The target is a CinA C-terminal domain-containing protein from Planctomycetota, possibly just one domain of it. The site is mostly helical and draws on both ends of the chain, mixing nonpolar side chains with charged ones.

Target sequence: MTQQDAMDEVAFRAFDLLIRTRNVLVTAESCTAGLIAATLARVPGMSACLAGSFVVYQIDSKVAWLEVPAEMIIQHDVVSLQVAETMAVQALRKTAHATIAMSITGHLGPAAPEGLDGVAWLGFAGAGMAVSSKQFLLEVDALQSEPDKRSLFVRHERQKAAVVKSLAFLCHRLAEQGRVRLTS

The binder is a 69-residue minibinder with four helices.

Starting sequence: SEAARRADEAFLAVDFDKLDLVELAEELREYTDARNRVPDDESVAYRREYARERGILRVYEEMLRRLRR

Computed backbone of the complex, before any changes:
């Protein structure tokens, strides 16, 4: 299975679960720059389940478009559980036809703050559901690349890993939602 | 159903942090395949009718067939 085959597989499985749980997703993407939404959109029929995406790449865009409080970003790193959760909450609030939101912010490098290189936070919010977040580390074997292209290789590999991990966490939340409905 | 609960519980216990991209894709495939095999007429009927209303029934069923191989 190639990396693209794995990404397509995860996108299709997310589609299946979105339909099963009757959800419409909105995303708020920083470091992935719309790649989560683009990966999902490869699945025929995803327009029934994907409302759209806020690509809030700069800090100022997070403040201006999603109304993430600037003081929160000052008090916490832009890659933090507080910012990720707020991005998801605000994306959901601003998208009346969405039922769930997922956000991501992460340091892909090479100029990440000390100890934060490759750290990402995923945020998740849904109507009537508790806000949640997940931290994960985006590890890449940089020695697979030629030295003069290493930073581009690491960033791209981290973006792909972030997409797959984000969609896996989304599926986890969808499975939990479906399980609760069956037991209620 | 008990089969559905067992599939959900097994999936929810997976530690995604320890899996690479291929392993994550396989875990998601196994979970959704397990849920699609559960005899749940309401869930199956709902998904087919939802796909029909959106005009994607044929595409959705073809994708399921290809991915089960």
């Amino acid at each position: 299975m190639t990396q693209q085959d794995a990404m397509d597989e995860v996108a299709f499985r997310a589609f299946d679960l979105l339909i099963r749980t009757r959800n419409v997703l909105v995303t708020a993407e920083s470091c992935t720059a719309g790649l989560i939404a683009a990966t999902l959109a490869r699945v025929p029929g995803m327009s029934a389940c994907l409302a759209g995406s806020f690509v809030v790449y700069q800090i100022d865009s997070k403040v201006a478009w999603l109304e993430v409080p600037a003081e929160m970003i000052i008090q916490h790193d832009v890659v933090s559980l507080q910012v990720a959760e707020t991005m998801a909450v605000q994306a959901l609030r601003k998208t009346a036809h969405a039922t769930i939101a997922m956000s991501i912010t992460g340091h892909l490098g090479p100029a990440a703050p000390e100890g934060l290189d490759g750290v990402a936070w995923l945020g998740f919010a849904g109507a009537g559901m508790a806000v949640s977040s997940k931290q994960f580390l985006l590890e890449v074997d940089a020695l697979q690349s030629e030295p003069d292209k290493r930073s581009l290789f690491v960033r791209h590999e981290r973006q792909k890993a972030a997409v797959v991990k984000s969609l896996a966490f989304l599926c986890h939340r969808l499975a939990e939602q479906g399980r609760v409905r069956l037991t209620s | 159903s008990e089969a559905a609960r067992r599939a959900d519980e097994a999936f929810l216990a997976v530690d995604f942090d320890k899996l690479d991209l291929v392993e994550l894709a396989e875990e998601l495939r196994e979970y959704t395949d397990a849920r699609n095999r559960v005899p749940d007429d309401e869930s199956v009927a709902y998904r087919r009718e939802y796909a029909r209303e959106r005009g994607i029934l044929r595409v959705y069923e073809e994708m399921l067939r290809r991915l089960r191989r």

All structures and effects on binding here are computed, so they are plausible estimates and not measurements. Each variant is made from, and compared with, the incumbent, meaning the best design so far.

## Variant 1: M63Y

Which is predicted to bind more tightly, the M63Y variant or the starting design?

Result: The variant, so M63Y is carried forward. In binder helix 4, M63 rests against target F12. Tyrosine keeps that contact and also reaches target D16. A ring tipped with a hydroxyl plausibly suits this pair of aromatic and acidic neighbours, although contacts shift elsewhere too.

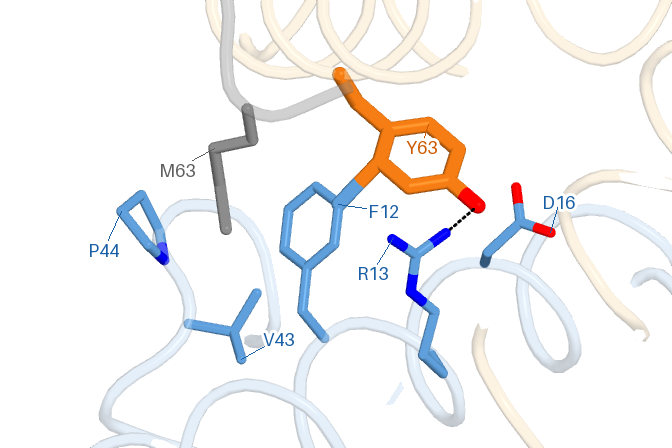
M63Y is shown with the old side chain in gray, the new one in orange, and target F12, R13, D16, V43 and P44 in blue. In every panel, a dashed line is a polar contact in that particular model; only those that persist from model to model count as bonds in the text.

## Variant 2: Y31L

What is the likely effect of Y31L?

Result: A large loss in predicted binding, and the incumbent stays. Y31, in binder helix 2, lies against target L17 and A175. With leucine, the binder cannot be placed reliably on the target. The shorter side chain may fail to span the gap between those residues.

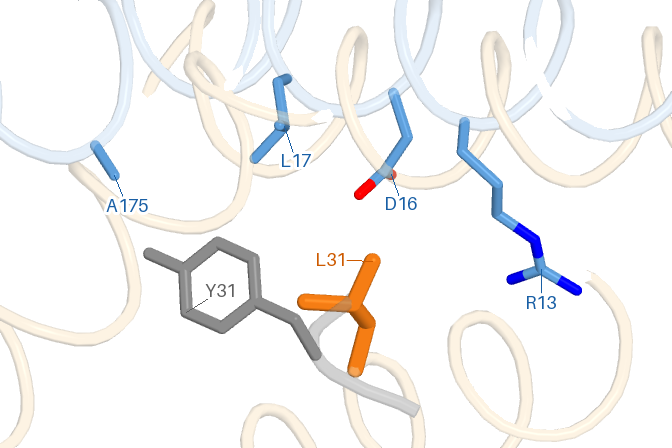
Y31L is overlaid on the incumbent's pose, beside target R13, D16, L17 and A175.

## Variant 3: F16V

If we make F16V, do we lose affinity?

Result: Yes, predicted affinity falls sharply, and the substitution is dropped. From the loop after binder helix 1, F16 contacts target A168 and H172. The variant has no dependable binding geometry, perhaps because valine is too small to cover the surface under the ring.

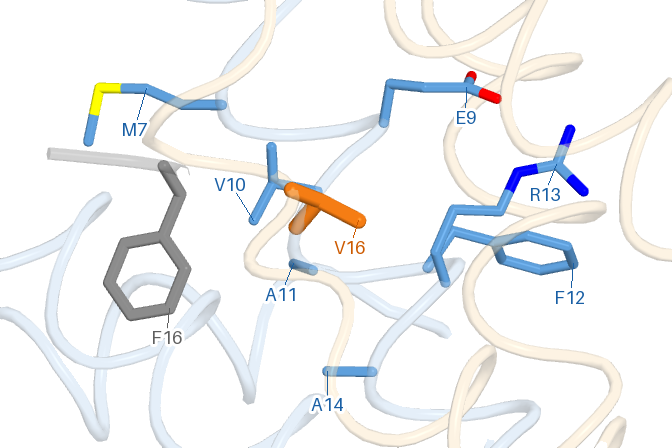
F16V is laid onto the incumbent's pose, with target residues including E9, V10, F12 and R13.

## Variant 4: A25Y and Y31M

Could you say whether A25Y with Y31M improves affinity?

Result: No, predicted affinity drops steeply, and neither is kept. In binder helix 2, A25 sits against target A6 and E9, and Y31 against target L17 and A175. No convincing complex emerges for the variant. Tyrosine may crowd position 25, or methionine may be a poor replacement for the ring at 31, but the two effects cannot be separated.

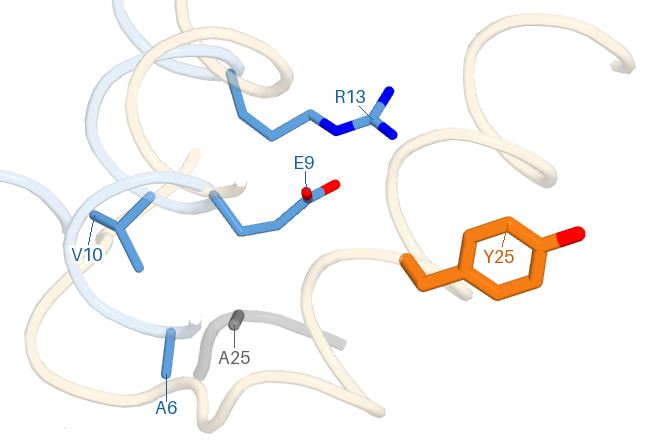
A25Y is superimposed on the incumbent's pose, near target A6, E9, V10 and R13.

## Variant 5: F11A

Compare the F11A variant with the incumbent: which should bind more tightly?

Result: The incumbent, by a wide predicted margin. F11, in binder helix 1, covers target C171, H172 and A175. Alanine removes the ring and leaves the binder's placement uncertain, suggesting that this packing helps anchor it.

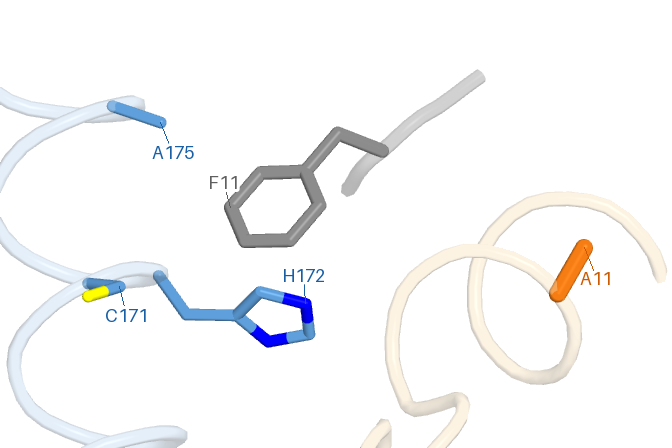
F11A is overlaid on the incumbent's pose, beside target C171, H172 and A175.

## Variant 6: E9L and L28D

What are E9L and L28D likely to do together?

Result: They are expected to weaken binding greatly, and both are discarded. Binder E9, in helix 1, has no lasting contact with the target, whereas L28, in helix 2, nestles among target V10, R13 and C171. The variant yields no trustworthy pose. The cost of burying aspartate's charge is a reasonable suspect, though E9L may contribute.

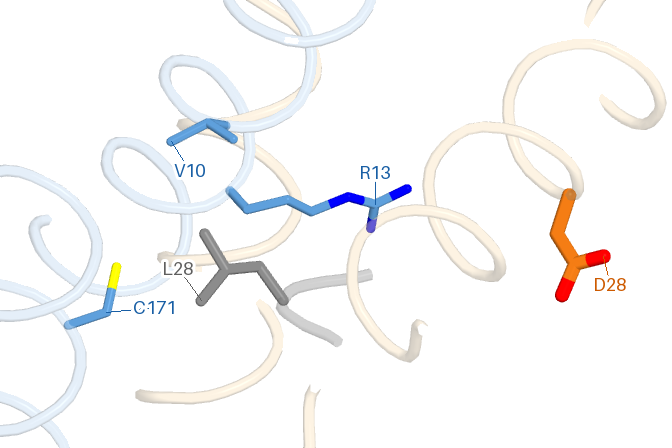
L28D is laid onto the incumbent's pose, among target V10, R13 and C171.

## Variant 7: L12F and R66E

If we make L12F and R66E, do we lose affinity?

Result: No, predicted affinity rises greatly, and both join M63Y in the incumbent. In binder helix 1, phenylalanine meets the same target residues as L12 did: H172, A175, E176 and R179. Its broad face may cover them more fully. In helix 4, R66 only grazes target F12, and E66 makes no consistent contact in this variant. The ring is a tempting explanation, but the gain belongs to the pair.

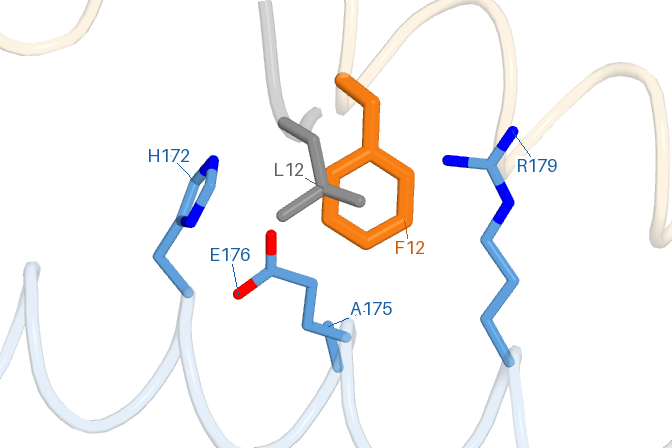
L12F is shown with target H172, A175, E176 and R179.

## Variant 8: L21A and Y63R

Does combining L21A with Y63R improve affinity?

Result: No, computed affinity is far lower, and the incumbent stands. L21, in binder helix 2, touches target Q3, A161, V164 and K165, while alanine here retains only V164. In the incumbent, Y63 lies against target F12, F15 and D16 and hydrogen-bonds to D16; arginine holds none of these contacts. On this comparison alone, either substitution could be responsible.

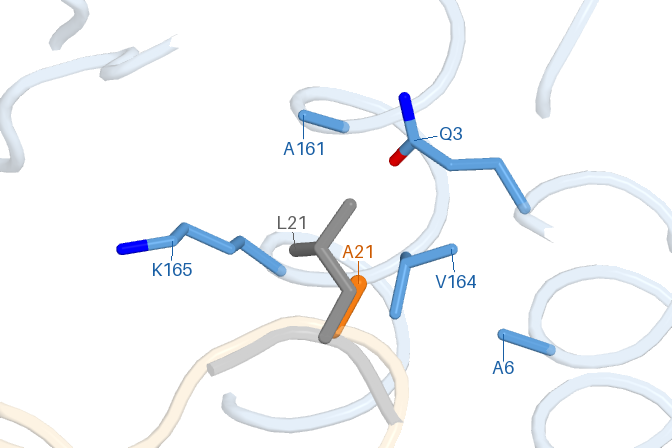
L21A is shown with target Q3, A6, A161, V164 and K165.

## Variant 9: R54H

Between the R54H variant and the incumbent, which is expected to bind more tightly?

Result: The predictions strongly favor the incumbent. R54, in binder helix 3, leans on target A48 and hydrogen-bonds to its backbone. Histidine makes no stable contact, probably for lack of reach. Binder Y46 also loses a backbone hydrogen bond with target R22, and binder Y60 leaves target F15 and I19. A new salt bridge from binder R47 to target D16 apparently cannot compensate.

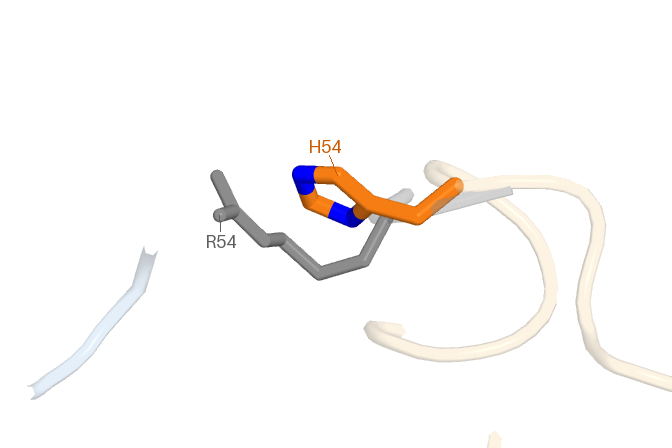
R54H is shown with the old binder laid onto the new pose, and no target residue close enough to draw.

## Variant 10: L28K

What is the likely effect of L28K?

Result: A large loss in modelled binding, so leucine stays. Binder L28 now contacts target V10, R13, A168 and C171, and with lysine no reliable arrangement is found. Together with the variant containing L28D, this suggests that the largely nonpolar patch resists charge of either sign.

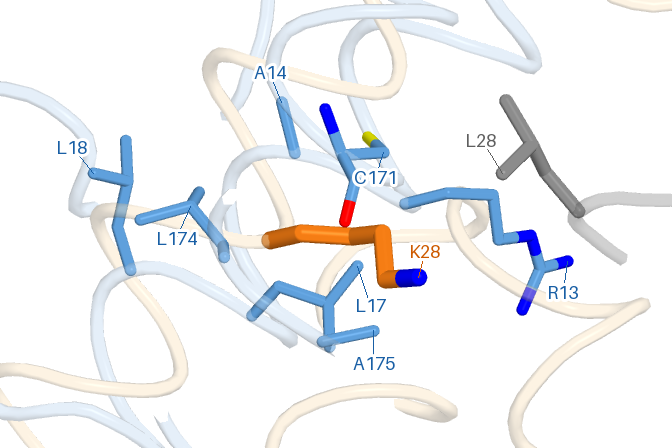
L28K is overlaid on the incumbent's pose, with target residues including R13, L17, C171 and A175.

## Variant 11: F12R and I56V

Do we give up affinity by making F12R and I56V in the binder?

Result: Yes, predicted affinity falls a long way, and neither is retained. Binder F12 spreads across target H172, A175, E176 and R179. Arginine trades that packing for a backbone hydrogen bond with H172 and brings a positive charge near R179, where repulsion is plausible. In binder helix 4, shortening I56 to valine preserves contact with target G45 and A48 but loses F15. Both changes may matter.

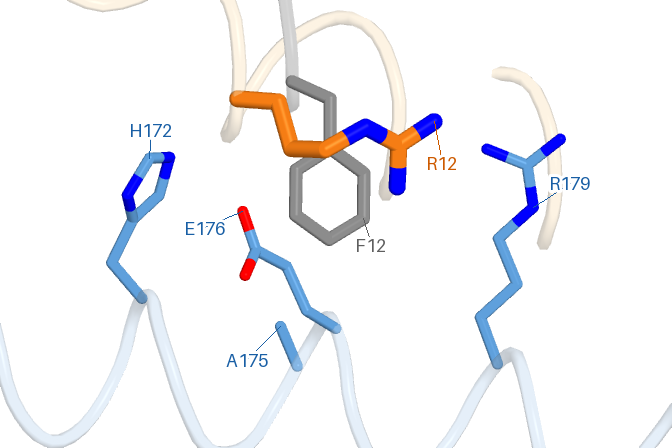
Binder F12R is shown with target H172, A175, E176 and R179.

## Variant 12: F11K

Can you tell whether F11K improves affinity?

Result: No, expected affinity drops heavily, and the incumbent is unchanged. Binder F11 rests on target H172 and A175, while the lysine variant has no well-defined placement. Since both alanine and a long, charged side chain fare badly, the position seems to need nonpolar bulk.

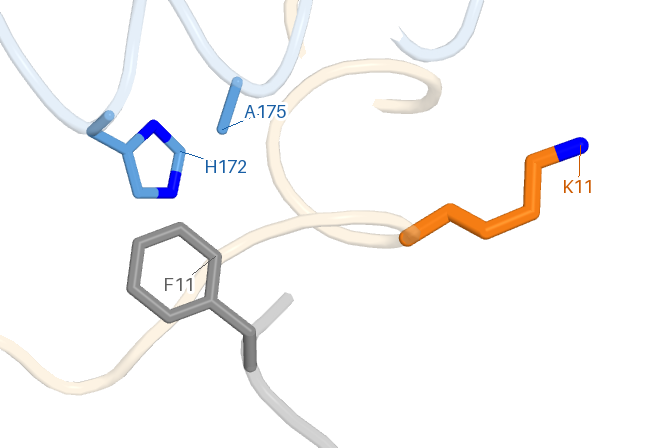
F11K is superimposed on the incumbent's pose, beside target H172 and A175.

## Variant 13: L24F

Which should hold the target more tightly, the L24F variant or the incumbent?

Result: The incumbent is predicted to bind far better. L24, in binder helix 2, touches target A168, and phenylalanine adds target V10. However, binder L21 loses target A161 and K165, and binder V22 loses target M1. The larger ring may pry the start of the helix away, gaining contact at its neighbours' expense.

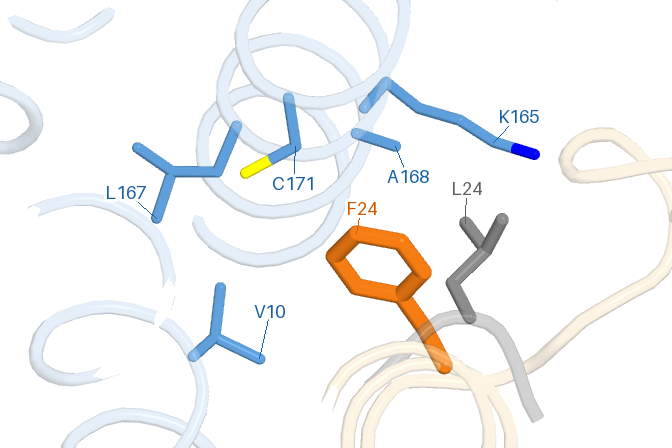
L24F is shown with target V10, K165, L167, A168 and C171.

## Variant 14: L21A

What is L21A likely to do on its own?

Result: It gives a gain in predicted binding and enters the incumbent. Alanine keeps target A161 and V164 while releasing Q3 and K165. Among other shifts, binder L24 picks up target K165 and binder R47 forms a salt bridge with target D16, though binder Y63 loses a hydrogen bond to D16. A smaller side chain may let the helix settle, but the contacts offer no clear explanation. The gain also points to Y63R as the damaging substitution in variant 8.

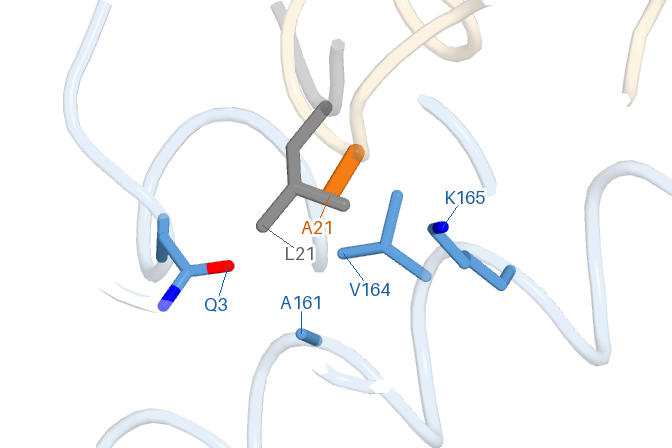
L21A is shown with target Q3, A161, V164 and K165.

## Variant 15: R29D and I56N

If we introduce R29D and I56N, is affinity lost?

Result: Yes, computed affinity falls sharply, and both are set aside. R29, in binder helix 2, runs alongside target E9 and R13, and binder I56 meets target F15, G45 and A48. The variant's position on the target is unresolved. Aspartate might repel target E9, and asparagine puts a polar amide on a nonpolar patch, but neither effect is isolated.

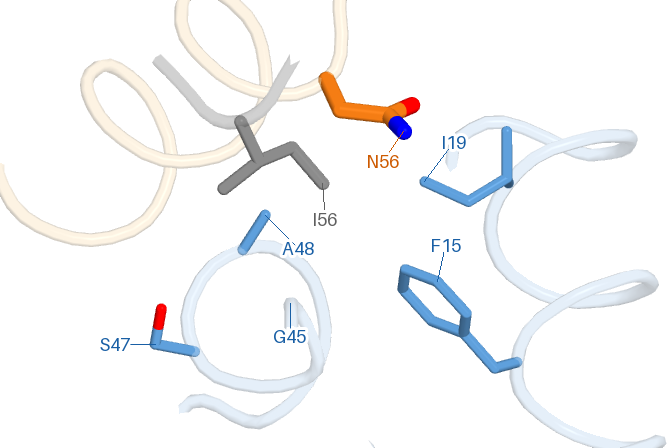
I56N is laid onto the incumbent's pose, near target F15, I19, G45, S47 and A48.

## Variant 16: Y50K and Y60L

Would Y50K together with Y60L improve affinity?

Result: No, predicted affinity is much lower, and the incumbent remains. Y50, in binder helix 3, lies against target I19 and R22, whereas lysine finds no regular partner. In helix 4, Y60 contacts target F15 and I19, but leucine meets target F12 instead. The binder shifts, and its Y46 loses hydrogen bonding to target R22. One or both tyrosines may help keep this side seated.

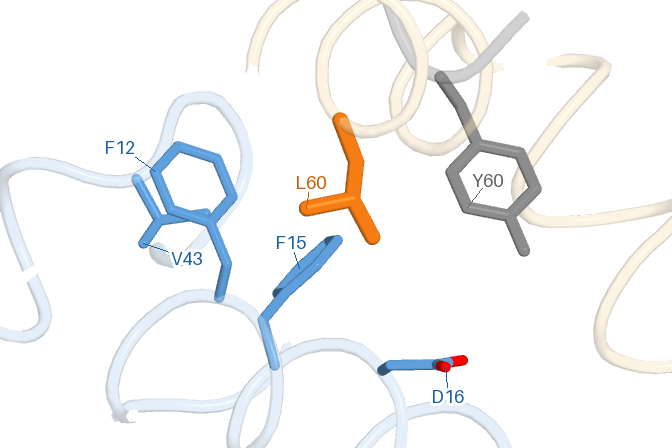
Y60L is shown with the old binder laid onto the new pose, beside target F12, F15, D16 and V43.

## What this target wants

The best design is variant 14, which carries L12F, L21A, M63Y and R66E. It is predicted to bind far better than the start, with a confidently modelled interface.

Final sequence: SEAARRADEAFFAVDFDKLDAVELAEELREYTDARNRVPDDESVAYRREYARERGILRVYEEYLRELRR

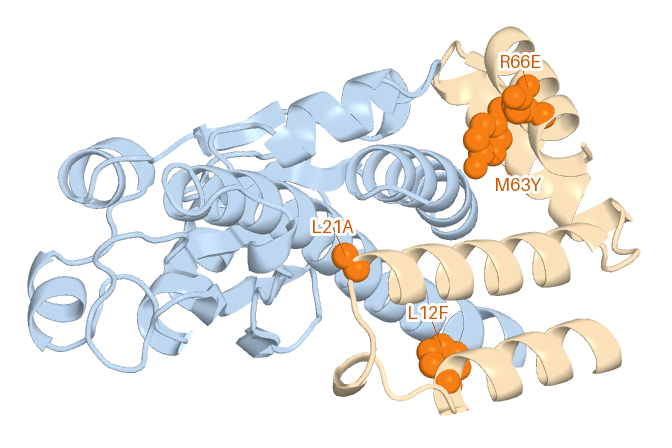
The whole final complex shows the target in pale blue, the binder in pale orange, and side chains that differ from the start as orange spheres.

The predictions favor aromatic side chains at binder positions 11, 12, 16 and 31, facing the target helix that includes A168 through R179. The gain with binder F12 is seen only alongside E66, which touches target F12 in the final model. Along binder helix 2, fit seems to matter more than size, with alanine favored at 21 and leucine at 24 and 28.

Elsewhere, the predictions favor tyrosine at binder 63, against target F12, F15 and D16, and arginine at 54, reaching the backbone of target A48. Support for binder A25, R29, Y50, I56 and Y60 comes only from paired substitutions. The salt bridges from binder D17 and D33 to target K134 and R13, respectively, are present but untested.

The predictions argue against shrinking the aromatic anchors, enlarging binder position 24, shortening 54, or placing charge at 11, 28, 63 and probably 12.